# Minibinder mutations against Legionella 4-hydroxybenzoate synthetase

The target was 4-hydroxybenzoate synthetase from Legionella, possibly a single domain of it.

Target sequence: MLIEATKLLTFACSPPAELLPWLIYEQSLTDKLKREVGEAKLSVLKQRWNSPIWWDRFILDLSPSQLVIHREILMCANDTTCWYARTIIPEHSYQANPGFFARLKQESLGSIIFNTAAVKRHQMFYYPVNSSSLEYHWCCDFLTERCDYLWARLSVFSLMKDDPFYLVEILLPGVIRIRC

Starting binder sequence: MMSVEEMLKEVERLLEKAKDPEIRKILEKLKFNLNSFRMFRGIAAMMLAKAERSGSGSEEDRREKRRLKRKLKFFGKELRKFERLVKELERKIQ

In silico complex, binder last:
């Protein structure tokens, strides 16, 4: 079930009209980018085992002692950076299907997820982040212009029944400008 | 225990006084964490309130309410860690 939490909160701003189709798209953003622009180029910034931060532990109901795969990527097209993404995969979820997650070496998570019938999205919502938010500072170095707000979309998935992992995509101005 | 709002006010006060660049970096990072923490706690609380008003009483609804209550309890535990850091930084700046 998609979570309508962003509709329950009053935000100081609304997403730009051109960005909304990306925020609400229920399939792979990577496939949408390929279809609309003709290219989607993945750059893996980080992929390693790590201890989860409070954000990861909150989203996925993790204990402090659990390990996770911490993956960060940039998605680009035509030399334009379109979004930053952070993926957290708990050790338990990775070990339940290591072959599925091994594909992350070459593929975007979105491409893997939406071509696999066993994966279910339990939660998706979008929300604004500004320069006071933690998420803004994960990706602000990739901004080419000043932005009062960026827009994040958070998805929680599982394989099978009890193997959750999350993806958060922070959309950068390039995603709507690449077609103009 | 301090609320997240009280901690944010305290961090801003400490930023006005702190001169050491490394302490200032820690305070800024703490501020960013507290702002995002406040937002996600707010989302969880609103989702729980909605679920309690409109729930069907099904097992799926009861499980979701229990999960949201655990998330709010998580925020209480994590907030104590933030409070300890605020207090430590206060001592270093005084």
């Amino acid at each position: 079930m998609l979570i309508e939490a962003t509709k329950l909160l009053t935000f100081a701003c609304s997403p730009p009209a051109e960005l909304l189709p990306w925020l609400i798209y229920e399939q792979s953003l990577t496939d949408k980018l390929k279809r609309e622009v003709g290219e989607a180029k993945l750059s893996v910034l980080k992929q390693r085992w790590n201890s989860p931060i409070w954000w990861d532990r909150f989203i996925l109901d993790l204990s402090p002692s659990q390990l996770v795969i911490h993956r960060e990527i940039l998605m680009c097209a035509n030399d334009t950076t379109c979004w930053y993404a952070r993926t957290i995969i708990p050790e338990h979820s990775y070990q339940a299907n290591p072959g599925f997650f091994a594909r992350l070496k070459q593929e975007s998570l979105g491409s893997i997820i939406f071509n696999t019938a066993a994966v279910k999205r339990h939660q998706m919502f979008y929300y604004p982040v500004n320069s006071s938010s933690l998420e803004y500072h994960w990706c602000c170095d990739f901004l080419t212009e000043r932005c009062d707000y960026l827009w994040a979309r958070l998805s929680v998935f599982s394989l099978m029944k009890d193997d959750p992992f999350y993806l958060v995509e922070i959309l950068l101005p390039g995603v709507i400008r690449i077609r103009c | 225990m301090m609320s997240v709002e009280e901690m944010l006010k305290e961090v801003e006060r400490l930023l006005e006084k702190a001169k050491d660049p490394e302490i200032r970096k820690i305070l800024e990072k703490l501020k960013f964490n507290l702002n995002s923490f406040r937002m996600f706690r707010g989302i969880a609380a609103m989702m729980l309130a909605k679920a309690e008003r409109s729930g069907s009483g099904s097992e799926e609804d009861r499980r979701e309410k229990r999960r949201l209550k655990r998330k709010l309890k998580f925020f209480g535990k994590e907030l104590r860690k933030f409070e300890r850091l605020v207090k430590e930084l206060e001592r270093k700046i005084q």

All structures and binding outcomes here were predicted from computer models, not measured.

Candidate 1 changed the binder from N to L at position 35, K to Y at 50, K to Y at 71 and F to D at 74. N35 had hydrogen-bonded to target S132, and K50 had grazed target L8. K71 had bonded to target F58 and D61, while F74 lay against target W54, R57 and F58. This binder was predicted to stick far worse than the starting design, the current lead. No reliable pose emerged; losing a salt bridge and placing a charge beside aromatic rings were plausible causes.

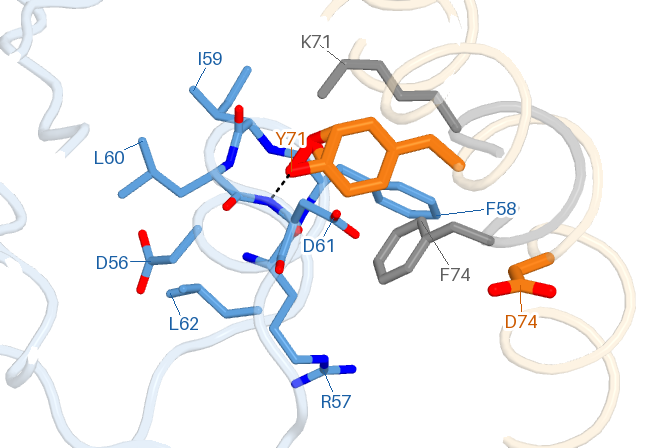
K to Y at 71 and F to D at 74 near target R57, F58 and D61, with old side chains gray, new ones orange and target residues blue. Dashes in these pictures mark polar contacts in a single prediction; the text goes by what most predictions agree on, which may be fewer bonds.

Candidate 2 carried F to Q at position 32, F to A at 40, M to V at 46 and R to H at 67. F32 had touched target S132, L134 and H137, and F40 target W55, F58, I59, F125 and Y127. M46 had met target L8 and L9, and R67 target D61. Applied to the current lead, these mutations disfavored predicted binding. Q32 and H67 made hydrogen bonds, but A40 no longer reached target I59, F125 or Y127, probably leaving a hydrophobic pocket underfilled.

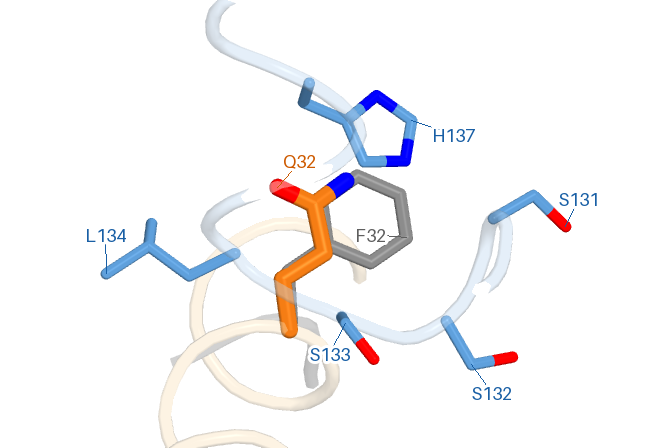
F to Q at 32 beside target S133, L134 and H137.

Candidate 3 carried N to T at position 35, M to F at 39 and I to L at 43. The old residues had contacted target S132, Y127, and L9 with F125, respectively. Modeled engagement of the target intensified, and this became the current lead. T35 kept the hydrogen bond and added target S133, F39 extended to target L9 and F11, and L43 exchanged target L9 for L8. Broader nonpolar coverage may have helped, though no mutation was isolated.

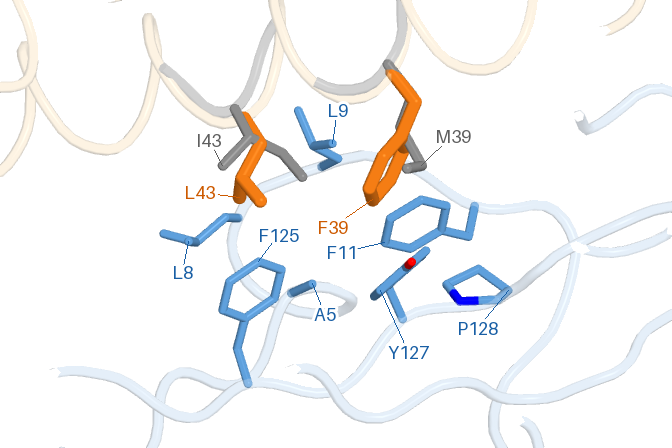
M to F at 39 and I to L at 43 among target L8, L9, F11, F125 and Y127.

Candidate 4 carried F to Y at position 32, S to E at 36, F to S at 37 and K to D at 71. F32 had rested on target L134, and F37 on target W54. S36 had hydrogen-bonded to target L134 and E135, and K71 had paired with target D61. Introducing these mutations gave a steep decline in predicted binding. No dependable pose was found, possibly because E36 and D71 each put negative charge beside a target acid.

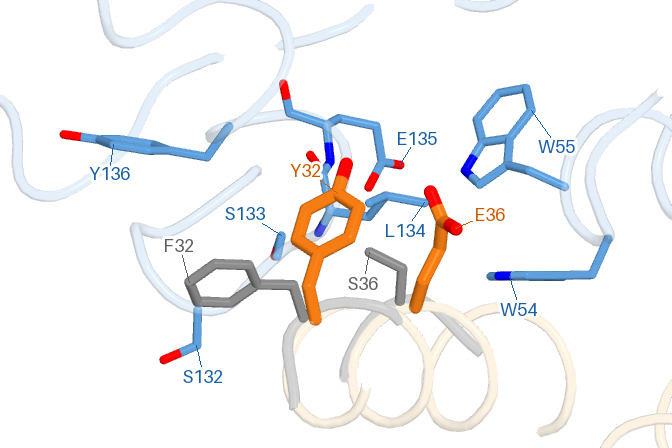
S to E at 36 and F to Y at 32, overlaid on the earlier pose near target W54, L134 and E135.

Candidate 5 carried N to T at position 33, F to R at 37, G to Q at 42 and R to K at 67. N33 had hydrogen-bonded to target W54, which F37 also touched. G42 had only brushed target L9, and R67 target D61 and Q123. With these in the sequence, predicted affinity was much lower. The binder could not be placed confidently, perhaps because two partners of target W54 changed at once.

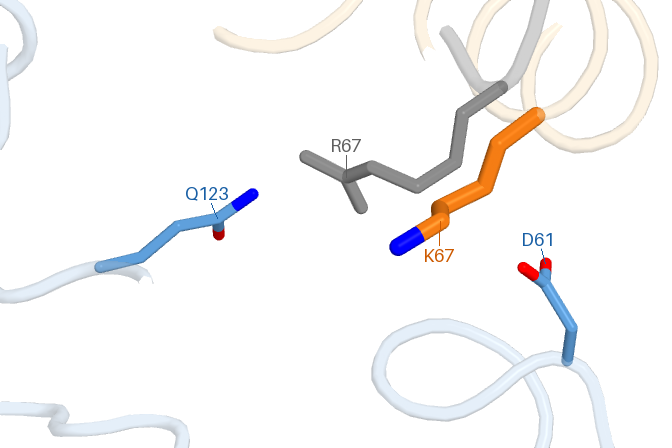
R to K at 67 near target D61 and Q123.

Candidate 6 carried F to Y at position 32, R to K at 67 and E to V at 78. F32 had lain along target S132, L134 and H137, R67 had been marginal, and E78 had formed a salt bridge with target R57. This binder was predicted to stick about as well as the current lead, which was retained. Y32 preserved the old contacts, while V78 and binder F75 met target W54. The salt bridge appeared replaceable by nonpolar contact.

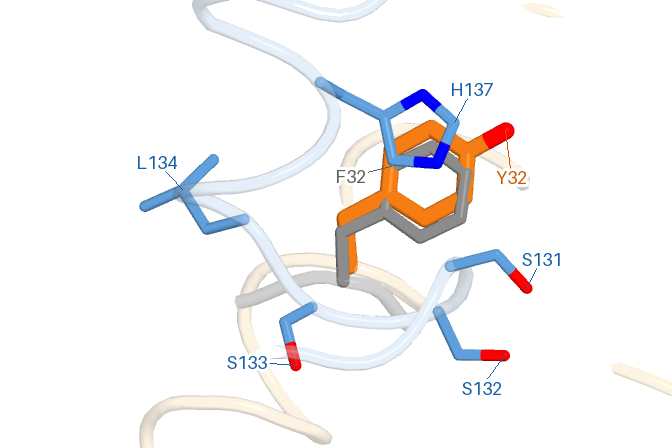
F to Y at 32 beside target S132, L134 and H137.

Candidate 7 carried S to Y at position 36, R to E at 67 and K to I at 81. S36 had sat between target W54, L134 and E135, R67 near target D61, and K81 near the like-charged target R57. Applied to the current lead, the set strongly disfavored predicted binding. No credible pose remained. Tyrosine was probably too large for the serine's site, and E67 may have repelled target D61.

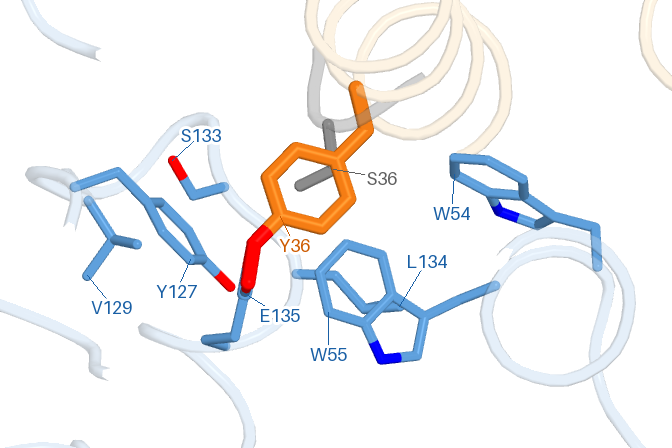
S to Y at 36 among target W54, W55, L134 and E135.

Candidate 8 carried T to Y at position 35, F to Y at 37, L to Y at 43 and F to M at 82. T35 had bonded to target S132, L43 had touched target L8 and F125, and both phenylalanines had met target W54. Modeled engagement waned sharply. Y35 bonded to target N130 instead, Y43 traded target L8 for I3, and M82 had no stable partner. Binder F32 lost its backbone bond to target L134, suggesting that the added bulk shifted the helix.

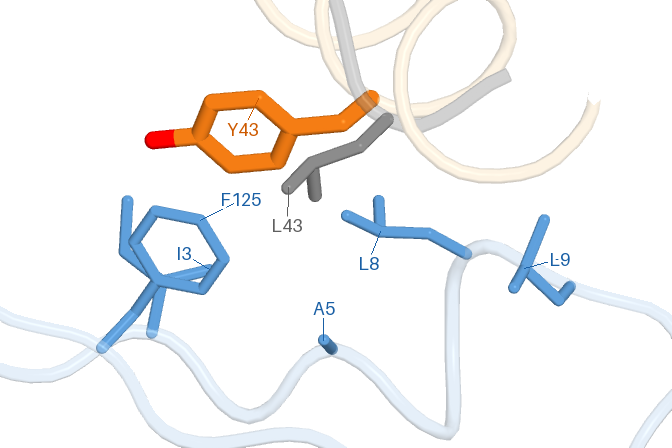
L to Y at 43 among target I3, L8 and F125.

Candidate 9 carried F to R at position 32, F to W at 40, G to A at 42 and E to L at 78. F32 had shared a backbone bond with target L134, and F40 had touched target W55, F58, F125 and Y127. G42 had grazed target L9, and E78 had paired with target R57. Introducing these mutations improved predicted binding, making this the current lead. W40 gave up target F125 but reached L154 and hydrogen-bonded to E135, and L78 settled on target W54. These gains may have outweighed the loss of the salt bridge and of hydrogen bonds at binder positions 32 and 35.

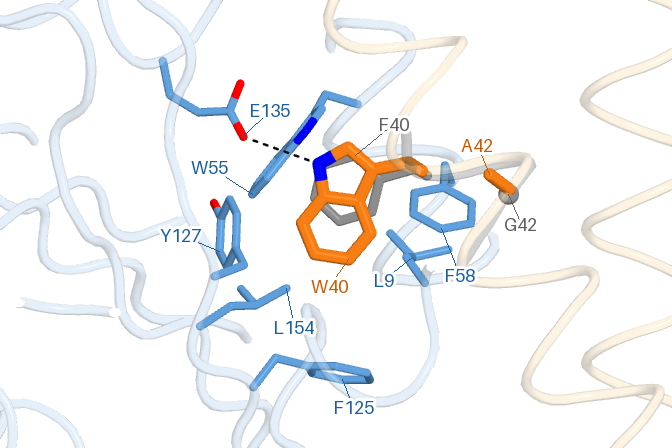
F to W at 40 and G to A at 42 near target L9, W55, F58, E135 and L154.

Candidate 10 carried R to Y at position 32, L to F at 78 and F to M at 82. R32 had touched target S133, L134 and H137, while L78 and, faintly, F82 had met target W54. With these in place, predicted affinity was lower. Y32 regained the backbone bond and F78 stayed on target W54, but binder T35 and S36 lost packing against target N130, S133 and L134. The larger ring at 78 may have altered the seating.

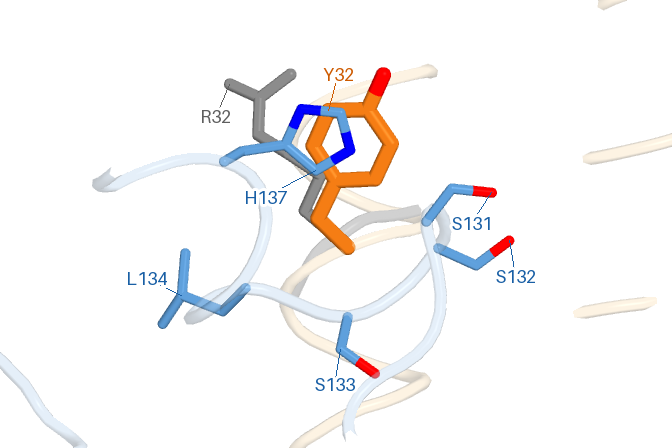
R to Y at 32 beside target S132, L134 and H137.

Candidate 11 carried K to R at position 9, R to G at 32, D to A at 61 and I to V at 93. Of these binder residues, only R32 had steadily touched the target, at S133, L134 and H137. This binder was predicted to stick about as well as the current lead, which stayed. G32 made just a backbone bond to target L134, implying that the arginine side chain was dispensable.

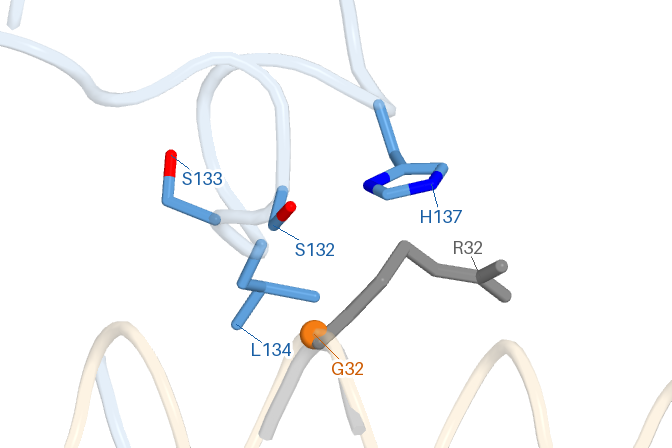
R to G at 32 beside target S133, L134 and H137.

Candidate 12 carried T to S at position 35, M to R at 47 and L to F at 78. T35 had touched target N130, S132 and S133, M47 target F125, and L78 target W54. Applied to the current lead, the mutations disfavored predicted binding. R47 gained a hydrogen bond to target Q123 and F78 reached target R57, but S35 retained only target S132. Binder R32 and N33 also left target L134, so looser packing there may have been responsible.

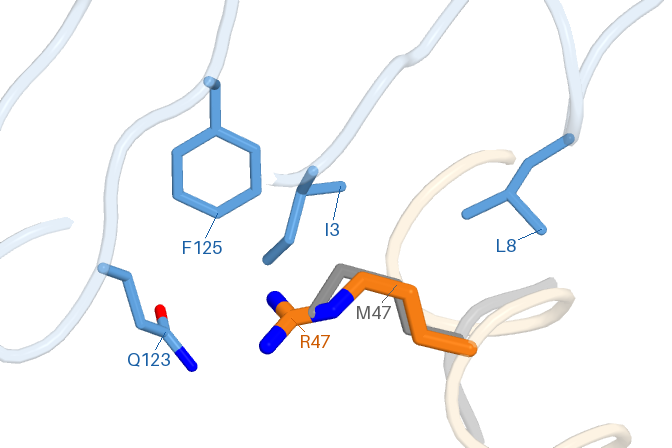
M to R at 47 near target I3, Q123 and F125.

Candidate 13 carried F to Y at position 37, F to M at 39 and F to H at 75. F37 had touched target W54, F39 target L9, Y127 and P128, and F75 target W54 and F58. Modeled engagement waned. Y37 added target F58, but M39 lost target P128 and H75 made no lasting contact. Reduced hydrophobic coverage was a likely contributor.

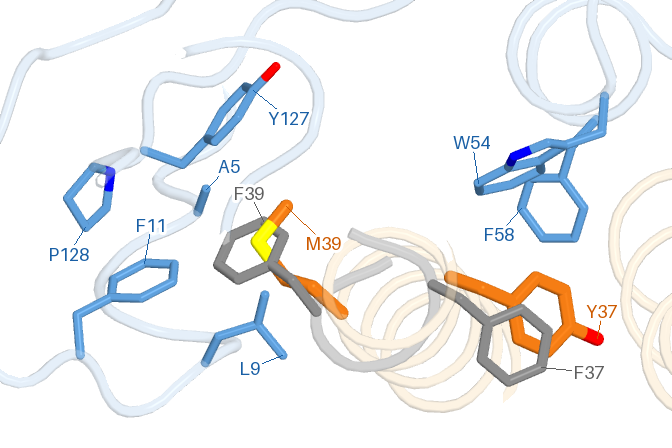
F to M at 39 and F to Y at 37 near target L9, W54, F58, Y127 and P128.

Candidate 14 carried R to L at position 32, W to F at 40, K to A at 50 and R to S at 67. R32 had lain on target L134, and W40 had occupied the aromatic pocket, bonding to target E135. K50 and R67 had skimmed target L8 and D61, respectively. Introducing these mutations gave a large decline in predicted binding. F40 recovered target F125 but lost L154 and the E135 bond, and binder T35 and F39 shed contacts. This pointed to the tryptophan's value without isolating it.

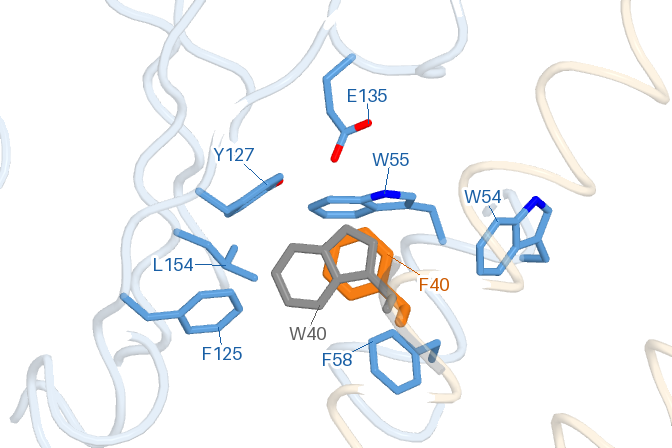
W to F at 40 among target W55, F58, F125, E135 and L154.

Candidate 15 carried N to Y at position 33, S to M at 36, F to Y at 37 and K to F at 71. N33, S36 and F37 had all contacted target W54, and K71 had bonded to target F58, I59 and D61. With these in the sequence, predicted affinity was far lower. No trustworthy pose emerged. Crowding around target W54 and the loss of polar anchors were both plausible causes.

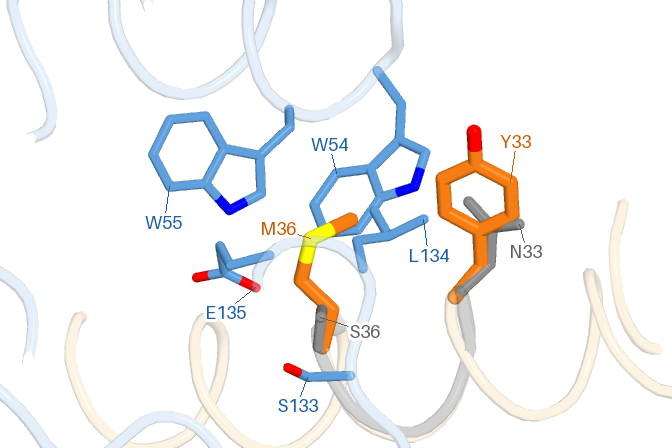
S to M at 36 and N to Y at 33, overlaid on the earlier pose near target W54, L134 and E135.

Candidate 16 carried R to E at position 32, M to A at 46 and R to S at 67. R32 had touched target S133, L134 and H137, M46 target L8, and R67, lightly, target D61 and Q123. This binder was predicted to stick about as well as the current lead, which was kept. E32 touched target H137 and made the L134 backbone bond, and A46 still reached target L8. Neither the charge at 32 nor length at 46 and 67 seemed important.

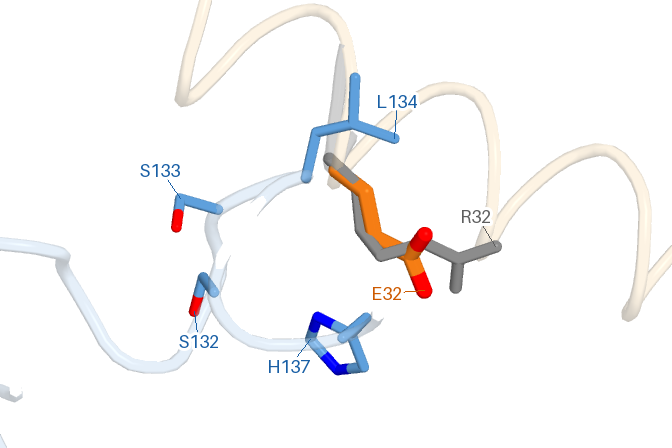
R to E at 32 beside target L134 and H137.

Candidate 17 carried R to S at position 32, N to Y at 33 and F to Y at 39. R32 and N33 had touched target L134, with N33 also bonding to target W54, and F39 had covered target L9, Y127 and P128. Applied to the current lead, the set strongly disfavored predicted binding. The pose was unresolved. Because position 32 had tolerated very different residues, the tyrosines were the likelier cause.

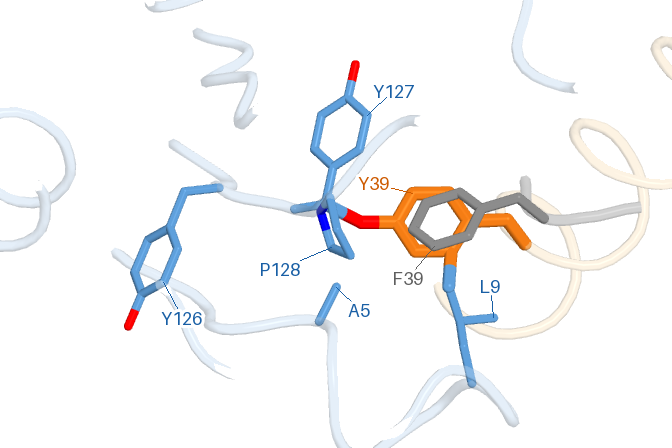
F to Y at 39 near target L9, Y127 and P128.

Candidate 18 carried F to V at position 37, F to E at 75 and L to Y at 78. All three had rested on target W54, and F75 also on target F58. Modeled engagement waned sharply. Those contacts persisted and Y78 hydrogen-bonded to target R57, but binder R32 and N33 lost target L134. A smaller side chain at 37 and a charge at 75 probably suited this aromatic surface poorly.

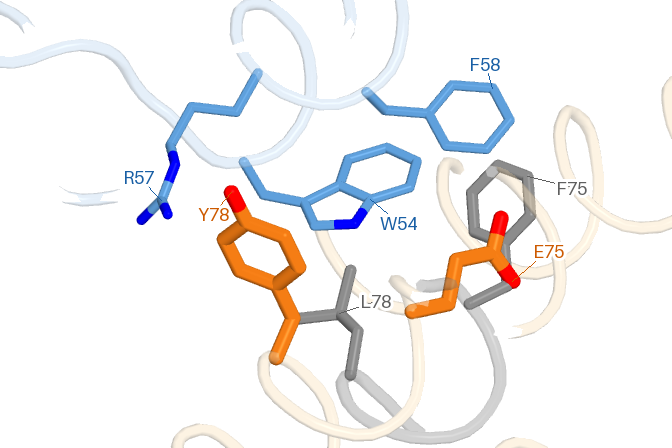
F to E at 75 and L to Y at 78 against target W54, R57 and F58.

The best design overall was candidate 9, which retained the mutations of candidate 3 and had a confidently modeled interface.

Final binder sequence: MMSVEEMLKEVERLLEKAKDPEIRKILEKLKRNLTSFRFWRALAAMMLAKAERSGSGSEEDRREKRRLKRKLKFFGKLLRKFERLVKELERKIQ

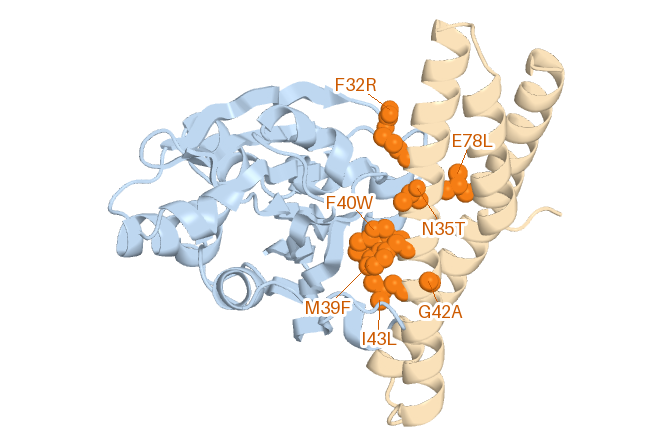
The final complex, with the target pale blue, the binder pale orange and side chains differing from the start as orange spheres.

The predictions favored a hydrophobic interface held by a few polar anchors, although mutations were always grouped and individual roles remained inferences. In the binder's second helix, they favored W40 in the pocket of target W55, F58, Y127 and L154, where its ring NH could bond to target E135. Beside it, F39 and L43 covered target L9, P128, L8 and F125, and compact T35 met target N130, S132 and S133. Target W54 and F58 called for nonpolar partners: binder F37, F74 and F75, with an aliphatic residue at 78.

The polar anchors to preserve were binder N33 for target W54, a small S36 for target L134 and E135, and positively charged K71 for target D61 and the nearby backbone. Every candidate that altered one of them lacked a reliable pose. Binder positions 32, 46 and 67 were more permissive. The predictions argued against bulk at 33, 35, 36 and 43, aromatic rings at 78, a smaller residue at 40, and acids facing either the target's aromatic patch or its D61 and E135.